Interviewer: The target is an RNA ligase domain-containing protein: MPRIQLAYPKIPGSKNYPSGRCIAFEKYDGTNLHWVWEFELGWYAFGTRRDRFDFDEKGIADFNAAHPGLEAAATVFQTTFASPLDKLFRENPAYNSPEITVFTEFFGANSFAGMHKPDEPKQLILFDVETNRGIVPPEQFVRDFSDLAIARVVYRGKLTGQFVEYVRTGKYGVAEGVVCKGGSNSADLWMVKIKTNAYMKKLQQAFQDDWENYWE

The starting design is a 64-residue minibinder: RFNISEEVRVKMHKVRKDFVDENGDPMDMDSDDMSDFLNILYFELRKEFSEEEADTAVKFIQSF

Backbone model:
Amino acid sequence: MPRIQLAYPKIPGSKNYPSGRCIAFEKYDGTNLHWVWEFELGWYAFGTRRDRFDFDEKGIADFNAAHPGLEAAATVFQTTFASPLDKLFRENPAYNSPEITVFTEFFGANSFAGMHKPDEPKQLILFDVETNRGIVPPEQFVRDFSDLAIARVVYRGKLTGQFVEYVRTGKYGVAEGVVCKGGSNSADLWMVKIKTNAYMKKLQQAFQDDWENYWE
Amino acid sequence: RFNISEEVRVKMHKVRKDFVDENGDPMDMDSDDMSDFLNILYFELRKEFSEEEADTAVKFIQSF
């Protein structure tokens, strides 16, 4: 099968970022899952950045087979997000869109880099919503979805070198880092990720080319 | 701690190369990239090896 465009874009790092006002959200160390809503069908599809399944019994079984460790995700979405989001999209004119995609992070206390222990409770955190106008900008996102389990806001202000340093040194108490989002509408939306030094060190250790020294 | 055969290790390194930059540096990766990598690694291993062997390789990477 030919390569499919990613369901959620790769967020650039802090080396090339606009200097502007933002909301910084905690970036959770888990798996990015998307869920697709359509006016006539309701929730009809879901998946990861790289694949998509029908949101029905067969599609969920296929997802579970393709993604060991993620089997609880569909049930958590059905019990926590599906109904309140459906109601919001049908009742709020700002979400008058024939199709809407929502983006969640699926993780547990011991998830690392999308790896999941099968025996622990996991949760979904909502971090973006995309309509036919694009991804909902951060101020609107917080305003409209704050009654749900959304990504934690850790900072509001200008994206400065001092803020970047605070994230890197762990002052905000986040494990992986943050995603800074700015812009007043979907057309001028920008996003920048900032990782902690601790997380970057873990990534470097996990990607060493001499794994043989660590088997035993 | 981990029983990872030479054949599994060779495949692990082949999959790794698609996810590091031209300098072998993972500095631009995040959890989403790692999630993609581990899923691809698991199923690439399952083409030739058992579920237990693929799980062990993924758990090894988790151990860092």
């Amino acid at each position: 099968m030919p390569r499919i465009q990613l369901a959620y874009p790769k967020i650039p790092g802090s080396k090339n970022y606009p200097s502007g006002r933002c909301i910084a959200f905690e970036k959770y160390d888990g798996t990015n899952l998307h869920w697709v809503w359509e006016f006539e069908l309701g929730w009809y599809a879901f998946g990861t950045r790289r694949d998509r399944f029908d949101f029905d019994e067969k599609g969920i079984a296929d997802f579970n087979a393709a993604h060991p460790g993620l089997e609880a995700a569909a049930t958590v979405f059905q019990t926590t997000f599906a109904s309140p989001l459906d109601k919001l999209f049908r009742e709020n004119p700002a979400y008058n869109s024939p199709e809407i995609t929502v983006f969640t992070e699926f993780f547990g206390a011991n998830s690392f880099a999308g790896m999941h222990k099968p025996d622990e409770p996991k949760q979904l955190i909502l971090f973006d919503v995309e309509t036919n106008r694009g991804i909902v900008p951060p101020e609107q996102f917080v305003r409209d979805f704050s009654d749900l389990a959304i990504a934690r806001v850790v900072y509001r202000g200008k994206l400065t070198g001092q803020f970047v340093e605070y994230v890197r040194t762990g002052k905000y108490g986040v494990a992986e880092g943050v995603v800074c989002k700015g812009g007043s509408n979907s057309a001028d939306l920008w996003m920048v990720k900032i990782k902690t030094n601790a997380y970057m060190k873990k990534l470097q250790q996990a990607f060493q080319d001499d794994w043989e020294n660590y088997w035993e | 701690r981990f029983n990872i055969s030479e054949e599994v290790r060779v495949k692990m390194h082949k999959v790794r190369k698609d996810f590091v930059d031209e300098n072998g540096d993972p500095m631009d990766m995040d959890s989403d990239d790692m999630s993609d990598f581990l899923n691809i690694l698991y199923f690439e291993l399952r083409k030739e090896f058992s579920e237990e062997e693929a799980d062990t390789a993924v758990k090894f990477i988790q151990s860092f």

Where do they meet?

Designer: An acidic binder stretch, running from a loop into helix 2, faces target K10, K27, R49, R50 and K193. Binder helices 1 and 3 cover an aromatic patch formed by target F207, W211, Y214 and W215. Every structure and binding effect here is computed, not measured.

Interviewer: With D to Y at position 33 and F to I at position 37, does the binder hold on as well?

Designer: No, it is predicted to hold far less well. In helix 2, D33 forms salt bridges with target K10 and R49, while F37 rests against target F207. The variant has no reliable placement, possibly from losing the charge, the ring at 37, or both.

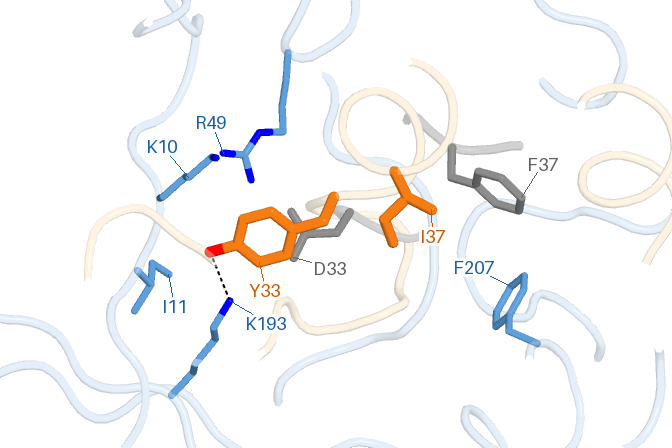
D to Y at 33 and F to I at 37 near target K10, R49 and F207, with old side chains gray, new ones orange and target residues blue. The close-ups each come from a single predicted structure, whose polar contacts are dashed; the discussion ignores those that don't recur across predictions.

Interviewer: Do R to E at position 9 and F to G at position 19 destabilize the association?

Designer: Yes, the modelled association is less stable. These helix 1 residues originally touch target W215 and F207, respectively. The new contacts are uncertain, but glycine removes a ring and may loosen the helix, and the charge reversal could also contribute.

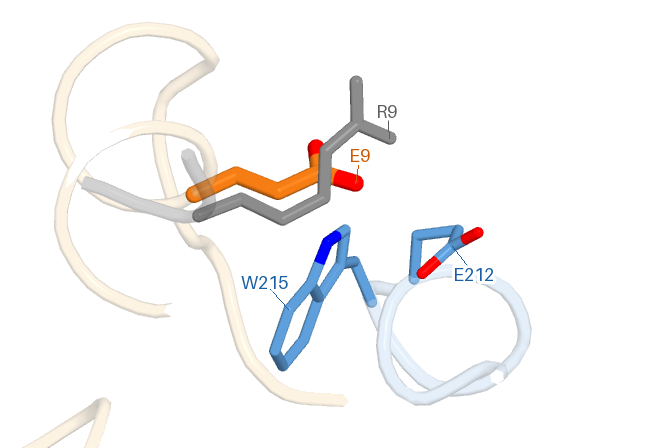
R to E at 9, with target E212 and W215.

Interviewer: What follows from M to R at position 12 and M to Y at position 34?

Designer: Predicted binding weakens. Binder M12 lies against target W211 and W215, and binder M34 against target A113, L203 and F207. No dependable arrangement emerges; these greasy surfaces may resist added charge or bulk.

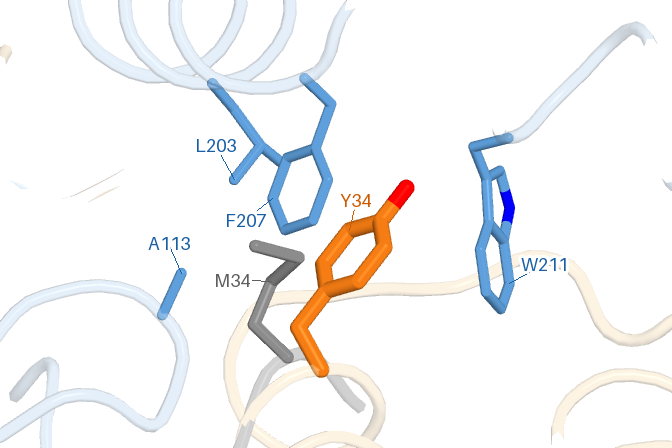
M to Y at 34, with target A113, L203 and F207.

Interviewer: Do V to A at position 20 and D to F at position 30 disrupt association?

Designer: Yes, severely, in the prediction. Both sit in binder loops, V20 touching target F207 and D30 pairing with target K27 and K193. The variant cannot be placed confidently. Alanine offers less surface, and phenylalanine cannot balance the lysines' charge, so either could hurt.

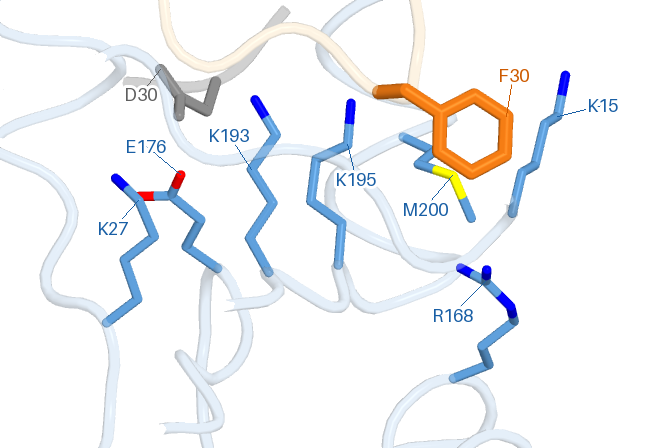
D to F at 30, overlaid on the earlier pose, with target K27, E176 and K193.

Interviewer: Suppose I order R to K at position 9 with N to Q at position 39. Is it better or worse?

Designer: Better; predicted binding improves, and this variant replaces the start as the reference. Binder K9 touches target W215 as arginine does, and Q39 in helix 2 keeps asparagine's hydrogen bond to target H67. These unchanged contacts don't explain the gain.

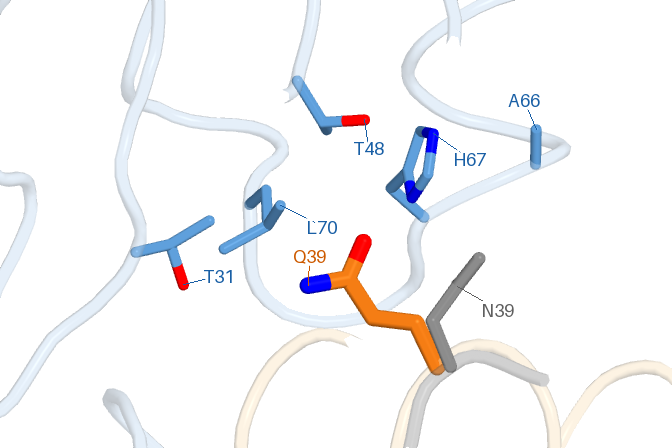
N to Q at 39, with target T48 and H67.

Interviewer: Do M to L at position 29 and Q to R at position 62 impair binding?

Designer: Yes, computed binding falls sharply. In the reference, loop residue M29 hydrogen-bonds through its backbone to target K195 and nestles against L203 and F207. Binder Q62 only grazes the target loop around M115. The new geometry is unresolved; branched leucine may fit poorly, or arginine may crowd that loop.

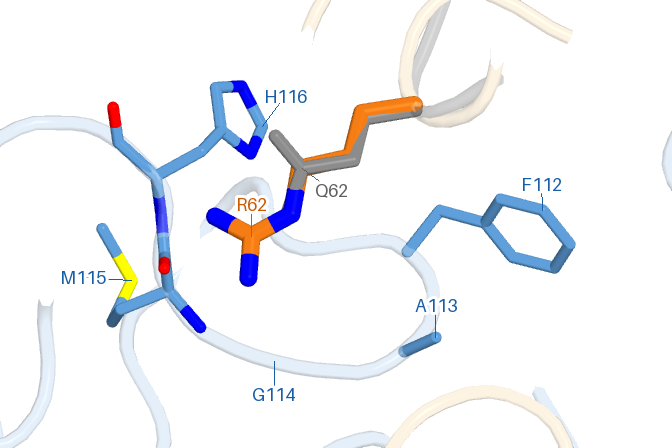
Q to R at 62, overlaid on the earlier pose, with target F112, M115 and H116.

Interviewer: With D to Y at position 32 and D to T at position 33, does it hold on as well?

Designer: No, its predicted hold is far weaker. Binder D32 pairs with target K27, and binder D33 with target K10 and R49. Removing both charges plausibly leaves this basic region without partners, and no trustworthy complex appears.

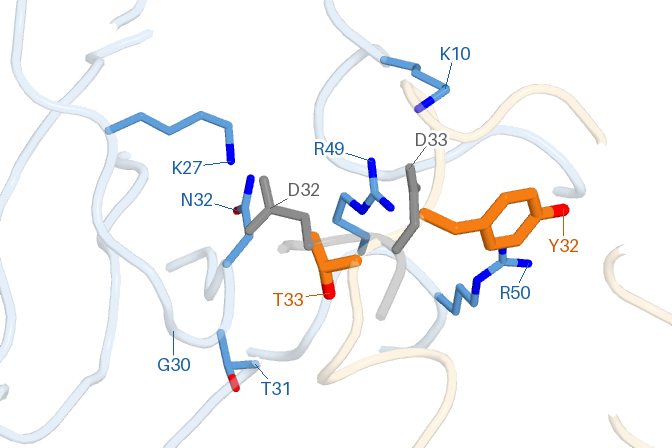
D to Y at 32 and D to T at 33, overlaid on the earlier pose, with target K10, K27 and R49.

Interviewer: Do K to R at position 9 and Q to S at position 39 make association less stable?

Designer: Yes, expected stability drops. Binder R9 still touches target W215, but S39 loses the bond to target H67 and finds no lasting partner. Serine may be too short to reach.

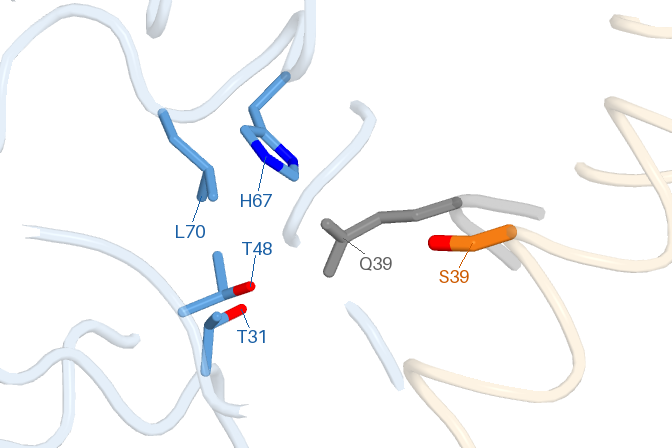
Q to S at 39, with target T48 and H67.

Interviewer: What is the consequence of K to R at position 9 with M to L at position 29?

Designer: Predicted binding becomes much weaker, leaving the contacts with target W215, L203 and F207 uncertain. Other designs dock with R9, whereas both L29 variants fare badly. That suggests flexible methionine suits this spot, though leucine is never tested alone.

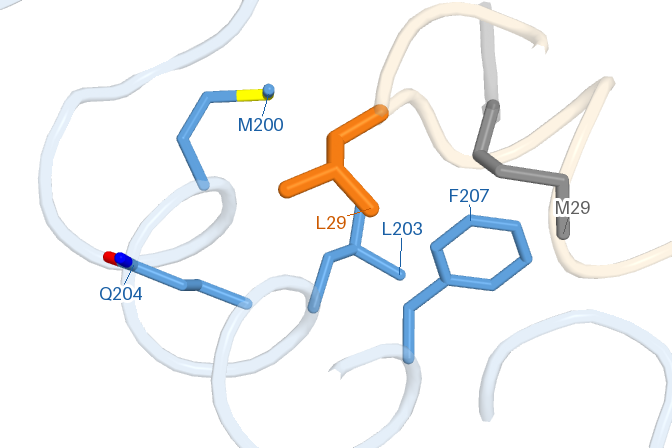
M to L at 29, with target L203 and F207.

Interviewer: Do K to R at position 9 and D to E at position 36 disrupt association?

Designer: Yes, modelled association suffers. Yet binder E36 keeps aspartate's salt bridges to target R49 and R50, and binder R9 stays on target W215 while adding a bridge to E216. The contacts don't account for the decline.

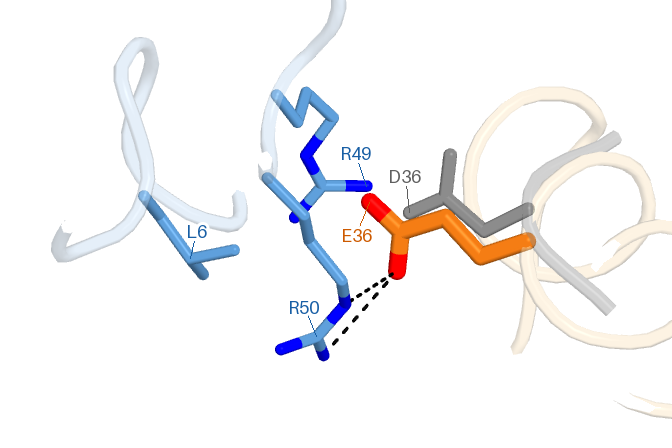
D to E at 36, with target R49 and R50.

Interviewer: Would Q to S at position 39 with F to L at position 64 be a better or worse order than the reference?

Designer: Worse; expected binding drops. Binder Q39 bonds to target H67, and the terminal F64 lies against target Q205, A206, W211 and Y214. The variant's placement is unclear, and either smaller side chain could be responsible.

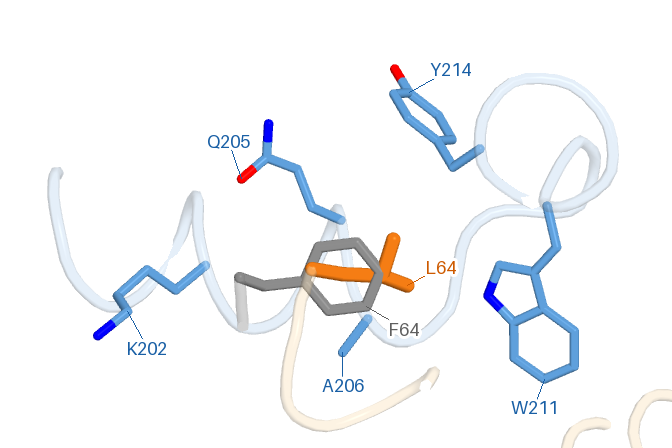
F to L at 64, with target A206, W211 and Y214.

Interviewer: Do D to Q at position 30 and S to H at position 35 impair binding?

Designer: Yes, greatly, by prediction, with no convincing docked structure. Glutamine cannot reproduce binder D30's salt bridges to target K27 and K193. Binder S35 just brushes target G30, T31 and A113, where histidine may lack room.

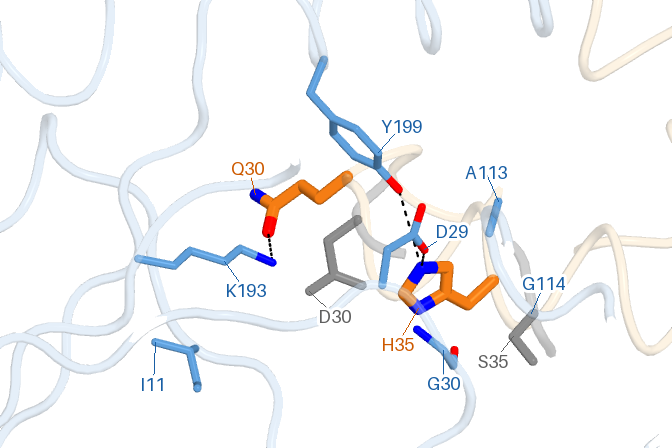
D to Q at 30 and S to H at 35, with target G30, A113 and K193.

Interviewer: With M to V at position 34 and Q to G at position 62, does it hold on as well?

Designer: Yes, and far better in the prediction, making this the new reference. V34 in helix 2 keeps target A113 and F207 but gives up F112 and L203. G62 in helix 3, like glutamine, only skims the target.

Elsewhere, binder P26 gains target L203 and Q208, and binder M27 gains a backbone hydrogen bond to target K195. Binder F19 leaves target F207, and binder D28 loses its salt bridge to target K195. Smaller side chains may let the binder settle differently, but neither swap can take sole credit.

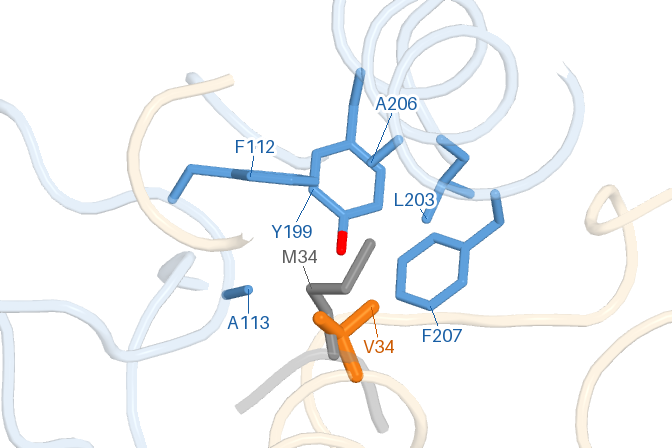
M to V at 34, with target F112, A113, L203 and F207.

Interviewer: Do F to I at position 60 and F to L at position 64 destabilize the association?

Designer: Yes, computed stability is much lower. Binder F60 meets target W211, Y214 and W215, while binder F64 shares the first two and now also reaches target F112. The replacements have no clear placement; aliphatic side chains probably match this aromatic cluster less well.

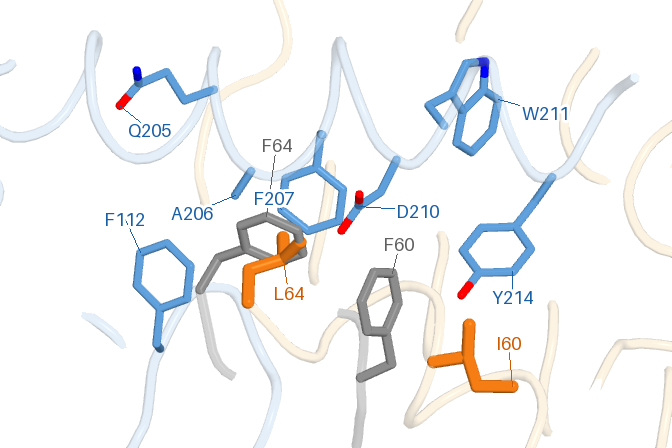
F to I at 60 and F to L at 64, with target F112, W211 and Y214.

Interviewer: What do D to E at position 36 and F to L at position 64 do to binding?

Designer: It is predicted to become far weaker. The binder sits differently, with E36 still bridging target R49 and R50, but L64 keeping none of phenylalanine's contacts steadily. The lost ring is a likely cause, although glutamate may contribute.

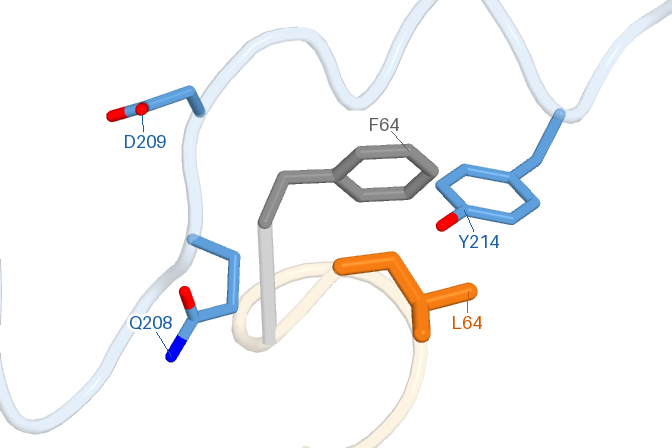
F to L at 64, with the old binder overlaid on the new pose, near target Q208, D209 and Y214.

Interviewer: Do G to Q at position 62 and F to L at position 64 disrupt association?

Designer: Yes, modelled association is badly disrupted, with no reliable fit. Glutamine restores bulk where binder G62 skims target F112 and M115, and leucine removes the ring beside target W211 and Y214. Every L64 variant loses ground, though always with another swap.

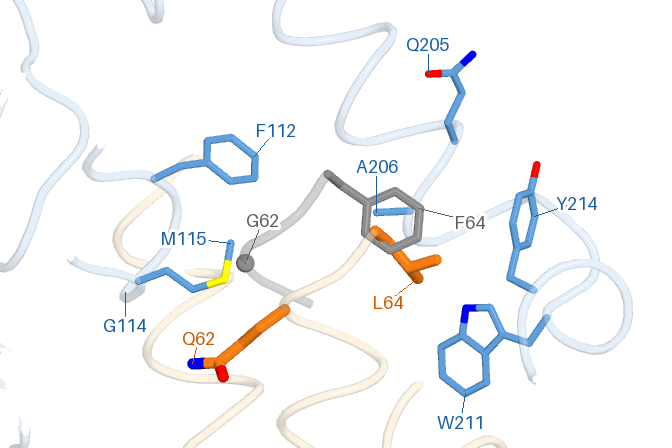
G to Q at 62 and F to L at 64, with target F112, M115, W211 and Y214.

Interviewer: Which design comes out best overall?

Designer: The one carrying K9, V34, Q39 and G62, predicted to bind far better than the start: RFNISEEVKVKMHKVRKDFVDENGDPMDMDSDDVSDFLQILYFELRKEFSEEEADTAVKFIGSF

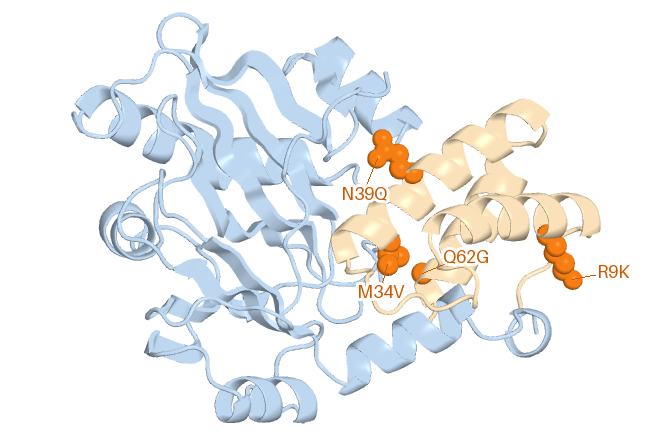
The final complex, with the target pale blue, the binder pale orange and side chains that differ from the start as orange spheres.

Interviewer: What does this target want from a binder?

Designer: The predictions favor aspartates at binder positions 30, 32, 33 and 36, facing the target's lysines and arginines. They favor hydrophobic M12, M29, F37, F60 and F64 on the binder, covering the target's aromatic patch from F207 to W215. Two binder pairs also do well: compact V34 with G62, and K9 with Q39, whose amide reaches target T48 and D51 in the final model.

Paired swaps leave individual blame uncertain, but the predictions argue against neutralizing the acidic stretch, lengthening D36, adding bulky rings at 34 or 35, putting serine at 39, or using leucine at 29 or 64.